Scientist: The target is a lipoyl-binding domain-containing protein from Betaproteobacteria, possibly one domain of it: MHDVTLDPHLWLTLEAGDQARLERWLVSEGDVVHAGELLAQARLVHQTVDIAAPHAGVIESILVAAGERIARGAVLAQIVPL
The starting binder is an antibody Fv, with HC its heavy chain, LC its light chain, and each numbered straight through from its first residue: VH: QVQLQETGGGLVQPGGSMKISCVTSGFTSKATMSSWVRQSPGKGLEWVAEILQLGTKWTTYYAPSVKGRFTVSRDDSQNMVYLQMNNLRAEDTGIYYCAQRNLTMPGQLYWGQGTTVTVSS VL: DIVLTQTPLTLPVSPGQRATISCRASQSVKLGSTNYLNWYQQKPGQPPKLLVHAGSNLQSGVPARFSGSGSGTDFTLTIHPVEPEDFATYYCQQYNVAPLTFGGGTKLEIK

In silico complex, binder last:
């Protein structure tokens, strides 16, 4: 099981009170993905950040929906290896 | 294929200055994080400096042992990352590695071969 | 700063046996459900090689005999069975809180 998260280094670019938001998903639960495949985009204040698969596998769950805020350290999705 | 090459190391006297460089080739997208990591005999690995670029904003971080003396910078037009080292001390002696990562691909962490900095009288 | 303490400093093992390397953090390296801790292997004359990221995620191309486990402040790298090419120095590294810090290393030696 591999967790999909925003890299903690991205949070270093934010000030107190700034928010990250999941903008859209490019994949759905049940999809087979490759390592490095683009899964989603997040908005960090004025910038869009691509979120890629950390490992090949199947999207087991999507835990943060499009339009929702992303807490620091939140798991966005989970991938089960084939 | 991503390749990293450090240059600019050598012998320097205590109190002196040195600038070392890291050139990157083969990234399919712009690197969003660049780090300098040093390794001294007997002291192991030490994270020295980091520069994160997200869009047009830059954030830099420094280890306490080098803060105020070292400056990390980037020149994206030349795919170069620099470390300016001032007021060098004997404890700054070591192998300096450049490490780079594309934050959208978290398993893609690349290291150069290192350049040696020796601070000695 | 988060201090990472590795034990043992030197670990003699024979090929075929299990090696267990500990990393303890002075403060939690967990945020939310994610442990921000990496493991590296380094052989003489080479840069460090990332083996495990986020506590337990094995890098592509790293043999399945390597595994990372633990949470919060206590982490373990396990090698089973140890192969001759595994004799090297192993480092943990946290990336939850700046400045980023490394453990002091564990040298895996042939017994």
């Amino acid at each position: 099981m591999h967790d999909v998260t925003l890299d903690p280094h991205l949070w270093l670019t934010l000030e107190a009170g700034d928010q990250a938001r999941l903008e859209r998903w490019l994949v759905s639960e049940g999809d087979v993905v490759h390592a490095g495949e683009l899964l989603a985009q997040a908005r960090l204040v004025h910038q869009t950040v691509d979120i890629a698969a950390p490992h090949a596998g199947v999207i087991e769950s999507i835990l943060v929906a499009a339009g929702e805020r992303i807490a620091r350290g939140a798991v966005l999705a989970q991938i089960v290896p084939l | 294929q991503v390749q990293l090459q450090e240059t600019g190391g050598g012998l320097v006297q205590p109190g002196g200055s040195m600038k070392i460089s890291c050139v990157t080739s083969g990234f399919t997208s712009k690197a969003t994080m660049s780090s300098w990591v040093r390794q001294s005999p007997g002291k192991g690995l030490e994270w020295v400096a980091e520069i994160l670029q997200l869009g047009t904003k830059w954030t830099t971080y420094y280890a306490p042992s080098v803060k105020g003396r070292f400056t990390v910078s980037r020149d994206d037009s030349q795919n170069m990352v620099y470390l300016q080292m001032n007021n060098l001390r004997a404890e700054d002696t070591g192998i300096y590695y450049c490490a780079q990562r594309n934050l959208t691909m978290p398993g893609q962490l690349y290291w150069g071969q290192g350049t040696t900095v020796t601070v000695s009288s | 700063d988060i201090v990472l303490t590795q034990t043992p400093l030197t670990l003699p093992v024979s090929p075929g046996q299990r090696a267990t390397i500990s990393c303890r953090a002075s403060q939690s390296v967990k945020l939310g459900s994610t442990n921000y801790l990496n493991w590296y292997q380094q052989k003489p004359g080479q840069p460090p090689k990332l083996l495990v990221h986020a506590g337990s995620n094995l890098q592509s191309g790293v043999p399945a005999r390597f595994s990372g486990s633990g949470s919060g402040t206590d982490f373990t790298l396990t090698i089973h069975p140890v192969e001759p090419e595994d004799f090297a120095t192993y480092y943990c590294q946290q990336y939850n809180v700046a400045p980023l810090t490394f453990g002091g290393g564990t040298k895996l030696e042939i017994k």
Structures and rankings alike are computed from modelled interfaces, not measured, so every statement about binding here is a prediction.
The first mutant carries three replacements: M33F in CDR-H1 of HC, E50K in CDR-H2 of HC, and Y36W in CDR-L1 of LC. What do the old residues touch, and how does the mutant fare?

Colleague: The model finds no dependable placement for the starting antibody, so no contact can be assigned to M33, E50 or Y36. The mutant ranks worse, and the starting design remains the parent sequence. The new F33, K50 and W36 have no trustworthy placement either. With nothing reliable to compare, the contacts can't say which replacement hurts.

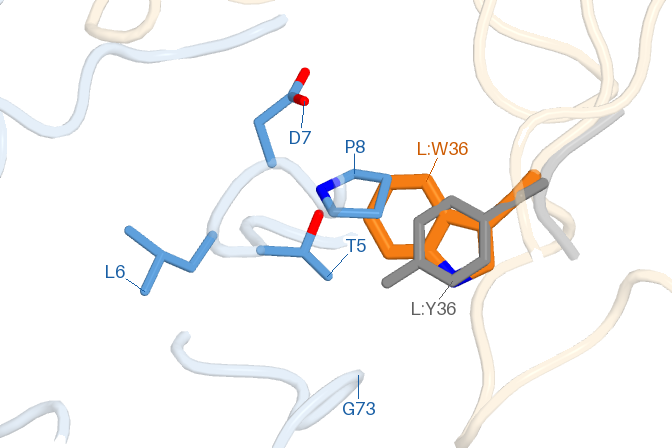
Close-up of LC Y36W, with the old side chain in gray, the new one in orange and target residues T5, L6, D7, P8 and G73 in blue. Only one of the repeated predictions is pictured each time, with dashes for its possible hydrogen bonds; the text counts only contacts that most of the models share.

Scientist: Next, from that same parent sequence, come two HC replacements: A31V in CDR-H1 and K57R in CDR-H2. One adds a little greasy bulk, and the other keeps a positive charge. What happens?

Colleague: Neither A31 nor K57 has a reliable contact beforehand. This mutant ranks better and becomes the parent sequence. V31 now lightly brushes target L10 and V49. R57 does more: its side chain hydrogen-bonds to the backbone of target T13, forms a salt bridge with target D18 and rests against target V45. Opposite charges probably make R57 a good partner for D18, but the two replacements arrive together, so the gain can't be assigned to either.

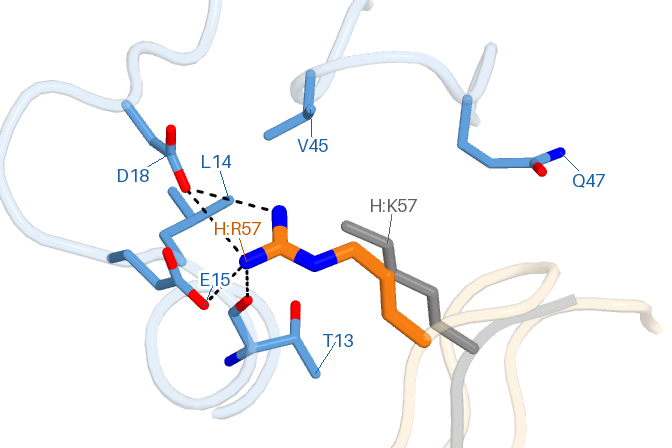
Close-up of HC K57R with target residues T13, L14, E15, D18, V45 and Q47.

Scientist: Onto that parent go L54W and T59N in CDR-H2 of HC, plus S33F in CDR-L1 of LC. What is at stake at those positions?

Colleague: L54 nestles against target T13, L44 and Q47. T59 makes only slight contact with target L12 and T13, while S33 hydrogen-bonds to target D3. The mutant ranks worse, so the parent sequence stays. None of the three new residues has a dependable placement. Size may be part of the problem, since tryptophan and phenylalanine are much bulkier than the leucine and serine they replace, but the trio can't be untangled.

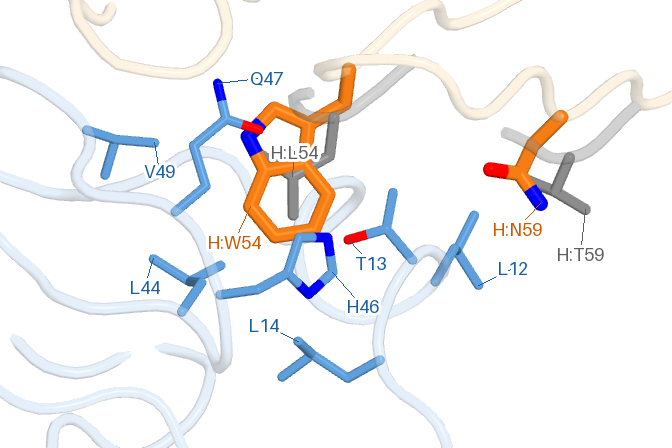
Close-up of HC L54W and T59N with target residues L12, T13, L14, L44, H46, Q47 and V49.

Scientist: What about two gentler replacements in CDR-L1 of LC, L31V and S33N? One stays greasy and the other stays polar.

Colleague: L31 lies against target R72 and G73, and S33 has its hydrogen bond to D3. The mutant ranks about level with the parent sequence, which is kept. V31 holds the same two neighbours as the leucine. N33 gives up the D3 bond for a backbone-to-backbone one with target G73.

Elsewhere, LC N96 gains a hydrogen bond to R72. HC Y61 loses its contact and hydrogen bond with L12, and LC Y36 loses its hydrogen bond to T5. The gains and losses may roughly cancel.

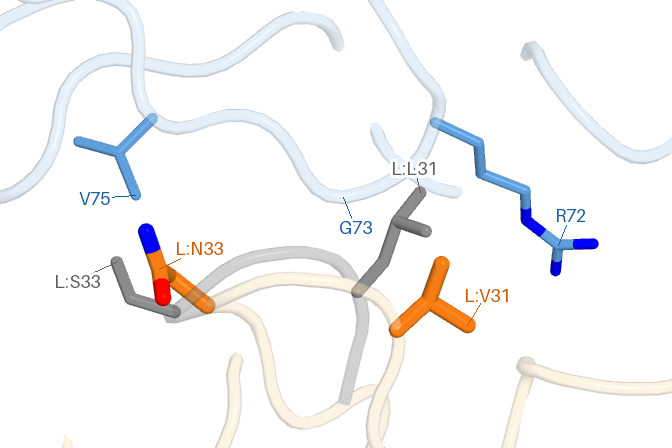
Close-up of LC L31V and S33N with target residues R72, G73 and V75, the old binder laid onto the new pose.

Scientist: Now a single replacement, N96L in CDR-L3 of LC. Does losing a polar side chain cost anything there?

Colleague: In the parent, N96 uses its backbone to hydrogen-bond to target R72, so that bond needn't depend on the side chain. The mutant ranks better and becomes the parent sequence. L96 keeps the backbone bond. The new contacts appear away from the edit: HC V31 settles against V49, and HC R57 against T13. As the only change, N96L earns the credit, though the contacts don't show directly how its side chain helps.

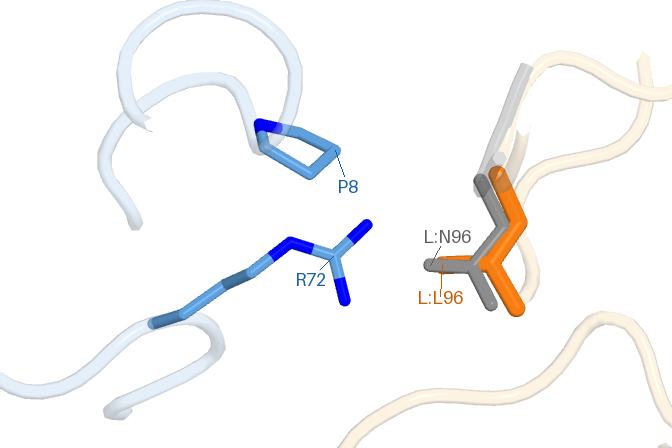
Close-up of LC N96L with target residues P8 and R72.

Scientist: With L96 in place, three more replacements follow: T32S in CDR-H1 of HC, L31Y in CDR-L1 of LC, and S60Q in CDR-L2 of LC. Which of them are near the target?

Colleague: Only L31, which sits against R72 and G73. T32 and S60 have no lasting contact with the target. The mutant ranks better, and all three replacements pass into the parent sequence. Y31 now lies against target P8, and its side chain hydrogen-bonds to the backbone of G73. S32 and Q60 still touch nothing consistently.

There is some trade: L96 gains a backbone hydrogen bond to H9, while R57 loses T13 as a packing partner, HC P106 loses P54, and S33 loses its bond to D3. Tyrosine offers both an aromatic ring and a polar group, which plausibly suits this spot, but the other two replacements came with it.

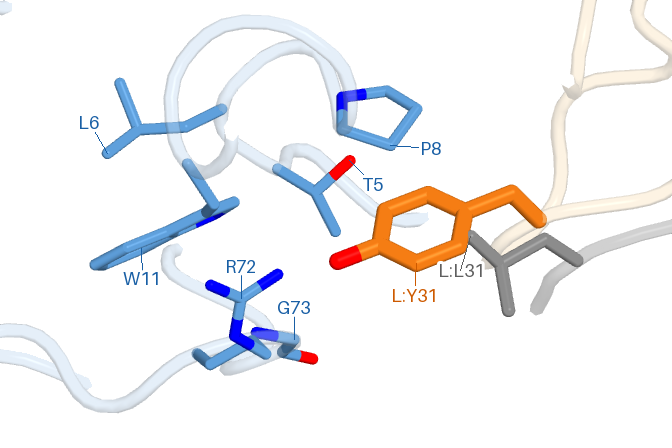
Close-up of LC L31Y with target residues T5, L6, P8, W11, R72 and G73, the old binder laid onto the new pose.

Scientist: Next come two conservative replacements in HC: M33L in CDR-H1 and L103V in CDR-H3. Both stay greasy. Is that enough?

Colleague: In the current parent, M33 leans on target H9, and L103 fits against target D7 and L10. The mutant ranks far worse, so the parent sequence stays. L33 keeps H9, but V103 keeps only L10.

The whole binder also moves in the model. V31 loses L10, Y31 loses P8, and S33 loses its bond to the backbone of D3, while HC T104 picks up I51. Valine's smaller side chain may fill the space around D7 less well, though the pair can't be separated.

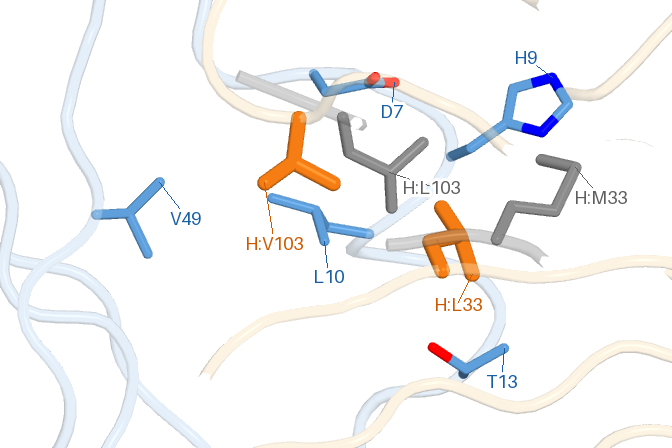
Close-up of HC L103V and M33L with target residues D7, H9, L10, T13 and V49.

Scientist: What if G55I in CDR-H2 and L103D in CDR-H3 of HC are combined with Y95L in CDR-L3 of LC?

Colleague: G55 just grazes target Q47, L103 covers D7 and L10, and Y95 hydrogen-bonds to H9 through its backbone. The mutant ranks far worse, and the parent sequence is unchanged. None of the new residues can be placed with any confidence. D103 brings a negative charge to a spot beside the negative D7, a likely source of repulsion, but three replacements share the blame.

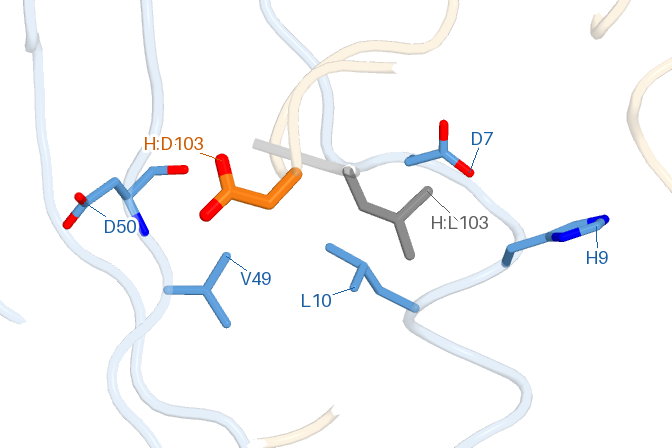
Close-up of HC L103D with target residues D7, H9, L10, V49 and D50.

Scientist: Then L52V in CDR-H2 and P106T in CDR-H3 of HC, with Y36D in CDR-L1 of LC. What does the parent have there?

Colleague: L52 is well buried against H9, L12 and T13. P106 makes faint contact with target A52, and Y36 sits against P8. The mutant ranks far worse and is not carried forward. V52 reaches only T13, T106 just meets P54, and D36 has only a trace of contact with P8.

Y95 and L96 both lose their backbone hydrogen bonds to H9, and HC M105 loses G36. New contacts from T59 to T13 and Y31 to G73, plus a backbone hydrogen bond from S33 to D3, don't make up for it in the ranking. Smaller side chains at 52 and 36 probably cover less of the target, though no single replacement can be blamed.

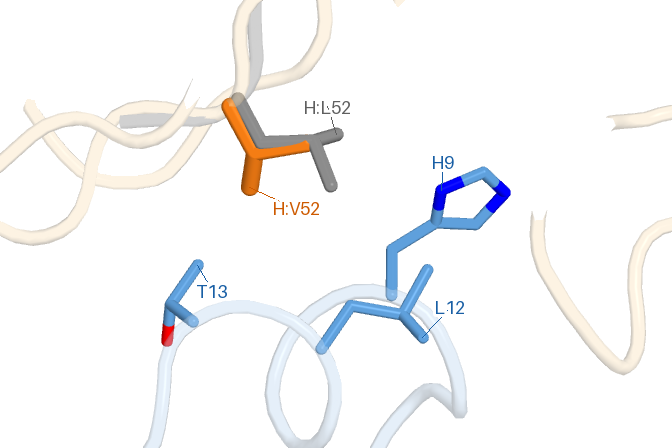
Close-up of HC L52V with target residues H9, L12 and T13.

Scientist: Three HC replacements now: M33T in CDR-H1, L52E in CDR-H2 and M105Y in CDR-H3. Could a charged residue at 52 find a partner?

Colleague: The parent's M33 rests on H9, L52 on H9, L12 and T13, and M105 on G36. E52 does find a partner, yet the mutant ranks far worse and the parent sequence holds. E52 hydrogen-bonds to the backbone of L10 and still meets H9 and T13, but not L12. T33 only skims H9, while Y105 keeps G36.

The binder shifts, Y31 loses P8 and L96 loses its bond to H9, although Y61 gains a hydrogen bond to the backbone of L12. A charged side chain is probably a poor substitute for leucine beside L12, but the three replacements are tested only together.

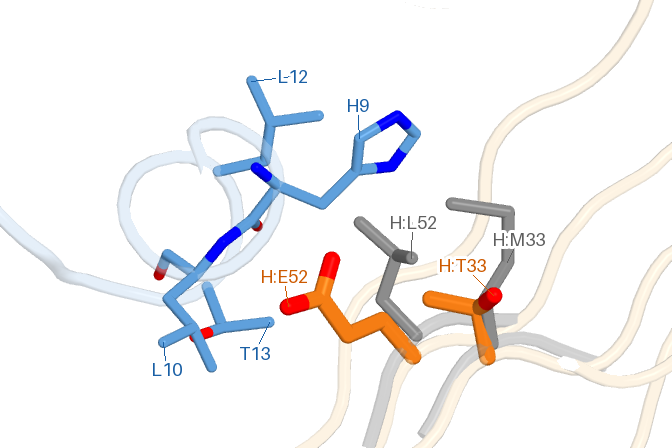
Close-up of HC L52E and M33T with target residues H9, L10, L12 and T13.

Scientist: What does T104N in CDR-H3 of HC do by itself?

Colleague: T104 sits against target D50. The mutant ranks worse, so threonine stays in the parent sequence. N104 touches D50 as well, and no other contact changes. This loss belongs to the one replacement, but the contacts don't explain it.

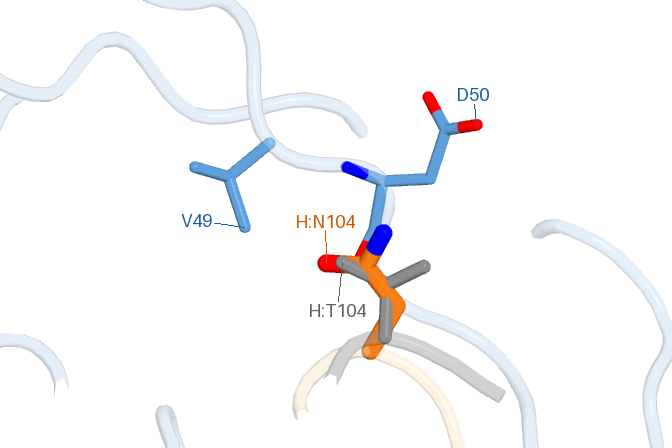
Close-up of HC T104N with target residues V49 and D50.

Scientist: Another HC trio: L52Y and L54G in CDR-H2, with T104S in CDR-H3. That makes one side chain bigger and two smaller.

Colleague: L52 covers H9, L12 and T13, L54 covers T13, L44 and Q47, and T104 meets D50. The mutant ranks far worse, leaving the parent sequence as it is. The model no longer places any of the three positions reliably. Glycine has no side chain to fill leucine's place at 54, a plausible contributor, but the result belongs to the trio.

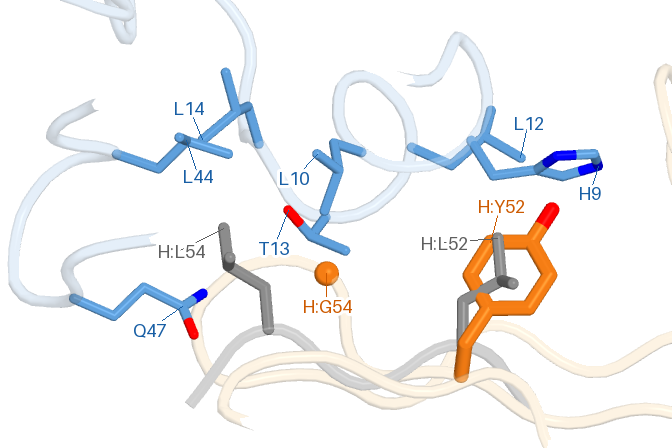
Close-up of HC L52Y and L54G with target residues H9, L10, L12, T13, L14, L44 and Q47.

Scientist: Can position 54 be judged alone? Take L54S in CDR-H2 of HC.

Colleague: Yes, here the leucine against T13, L44 and Q47 is all that changes. The mutant ranks far worse, and the parent sequence keeps L54. S54 still meets T13 and gains hydrogen bonds to target H46 and Q47, but its contact with L44 is gone.

Nearby, V31 loses Q47 and R57 loses V45, while Y31 gains G73. Serine is small and polar, so it likely can't replace leucine's greasy contact, even with new hydrogen bonds.

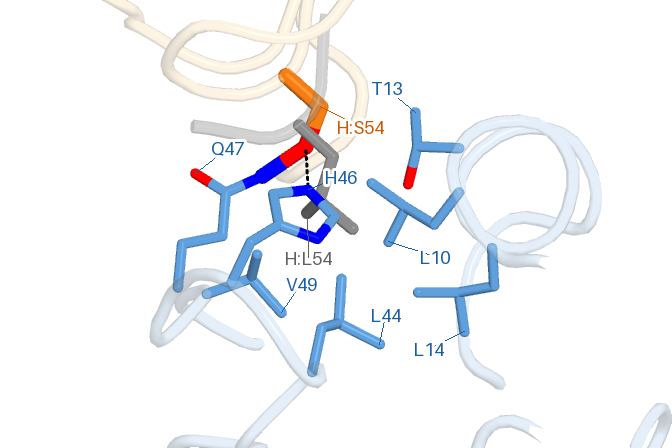
Close-up of HC L54S with target residues L10, T13, L14, L44, H46, Q47 and V49.

Scientist: Consider two replacements that don't face the target: N102S in CDR-H3 of HC and P99R in CDR-L3 of LC. Do they matter?

Colleague: Neither N102 nor P99 has a settled contact with the target. Even so, the mutant ranks far worse, and the parent sequence stays. S102 and R99 don't touch the target consistently either, but the binder sits differently.

R57 loses V45, Y31 swaps P8 for R72, and S33 loses its bond to the backbone of D3, while LC V97 gains a backbone hydrogen bond to H9. The contacts show what the shift costs, not what triggers it.

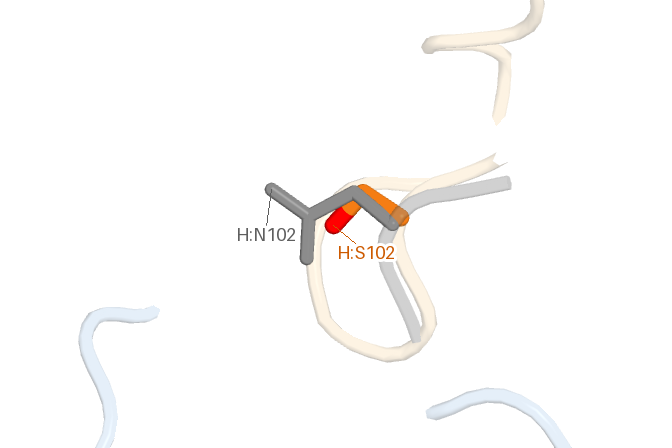
Close-up of HC N102S, the old binder laid onto the new pose, with no target residue close enough to be drawn.

Scientist: And L109F in CDR-H3 of HC, a larger greasy residue?

Colleague: L109 has no lasting contact with the target. The mutant ranks about the same as the parent sequence, which is retained. F109 doesn't reach the target either. The only new contact is a hydrogen bond from S33 to D3, so there is little to separate the two designs.

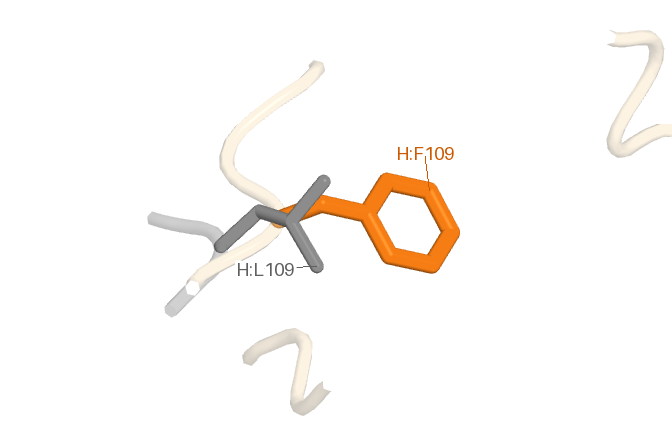
Close-up of HC L109F, with no target residue close enough to be drawn.

Scientist: Does the picture change when L109F is joined by Q59E in CDR-L2 of LC?

Colleague: L109 and Q59 both lack settled target contacts in the parent. This mutant also ranks about equal to it, and the parent sequence is kept. F109 and E59 stay clear of the target. P106 gains contact with P54, and L96 with P8, but these additions bring no clear predicted benefit.

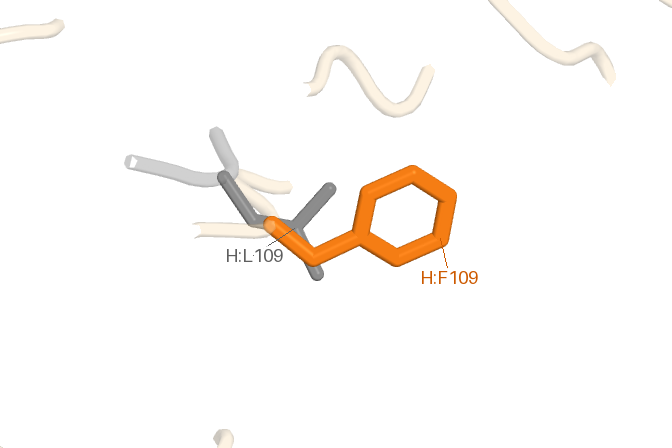
Close-up of HC L109F in the mutant that also carries LC Q59E, with no target residue close enough to be drawn.

Scientist: Which design stands as the overall best?

Colleague: It is the parent sequence formed when T32S, L31Y and S60Q joined the earlier changes. Relative to the start, it has A31V, T32S and K57R in HC, and L31Y, S60Q and N96L in LC. It ranks far better than the starting design, with moderate confidence in its modelled interface: VH: QVQLQETGGGLVQPGGSMKISCVTSGFTSKVSMSSWVRQSPGKGLEWVAEILQLGTRWTTYYAPSVKGRFTVSRDDSQNMVYLQMNNLRAEDTGIYYCAQRNLTMPGQLYWGQGTTVTVSS VL: DIVLTQTPLTLPVSPGQRATISCRASQSVKYGSTNYLNWYQQKPGQPPKLLVHAGSNLQQGVPARFSGSGSGTDFTLTIHPVEPEDFATYYCQQYLVAPLTFGGGTKLEIK

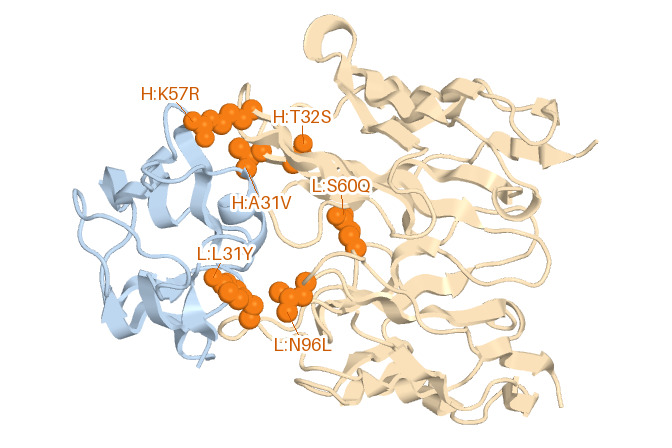
The whole final complex, with the target in pale blue, the binder in pale orange and the side chains that differ from the start as orange spheres.

Scientist: So what does this target want from a binder?

Colleague: The predictions favor a greasy HC core against H9, L10, L12, T13 and L44. L54 has the clearest support: serine alone ranks far worse, and tryptophan and glycine also fail in combinations. L52 looks similarly important, as valine, glutamate and tyrosine all accompany far worse rankings, but never alone. Leucine at 103 and methionine at 33 are also best kept, with the same doubt.

Around that core, the predictions favor charge and polarity in particular places. R57 pairs with D18, and R101 in CDR-H3 of HC forms a salt bridge with D7 and a hydrogen bond to H9, though R101 is never varied. T104 beside D50 is worth keeping, since asparagine alone ranks worse.

On LC, L96 is favored by a single replacement. Y31 suits P8 and G73, though its gain is shared. Position 33 seems to accept a small polar residue, serine or asparagine, while phenylalanine appears only in a worse trio. Y36 is safer left alone, because tryptophan and aspartate both occur in losing combinations.

The things to avoid are shrinking or adding polarity to the greasy HC core, and placing negative charge near D7. Distance from the target is no guarantee of safety: L109F is tolerated, but N102S with P99R is not.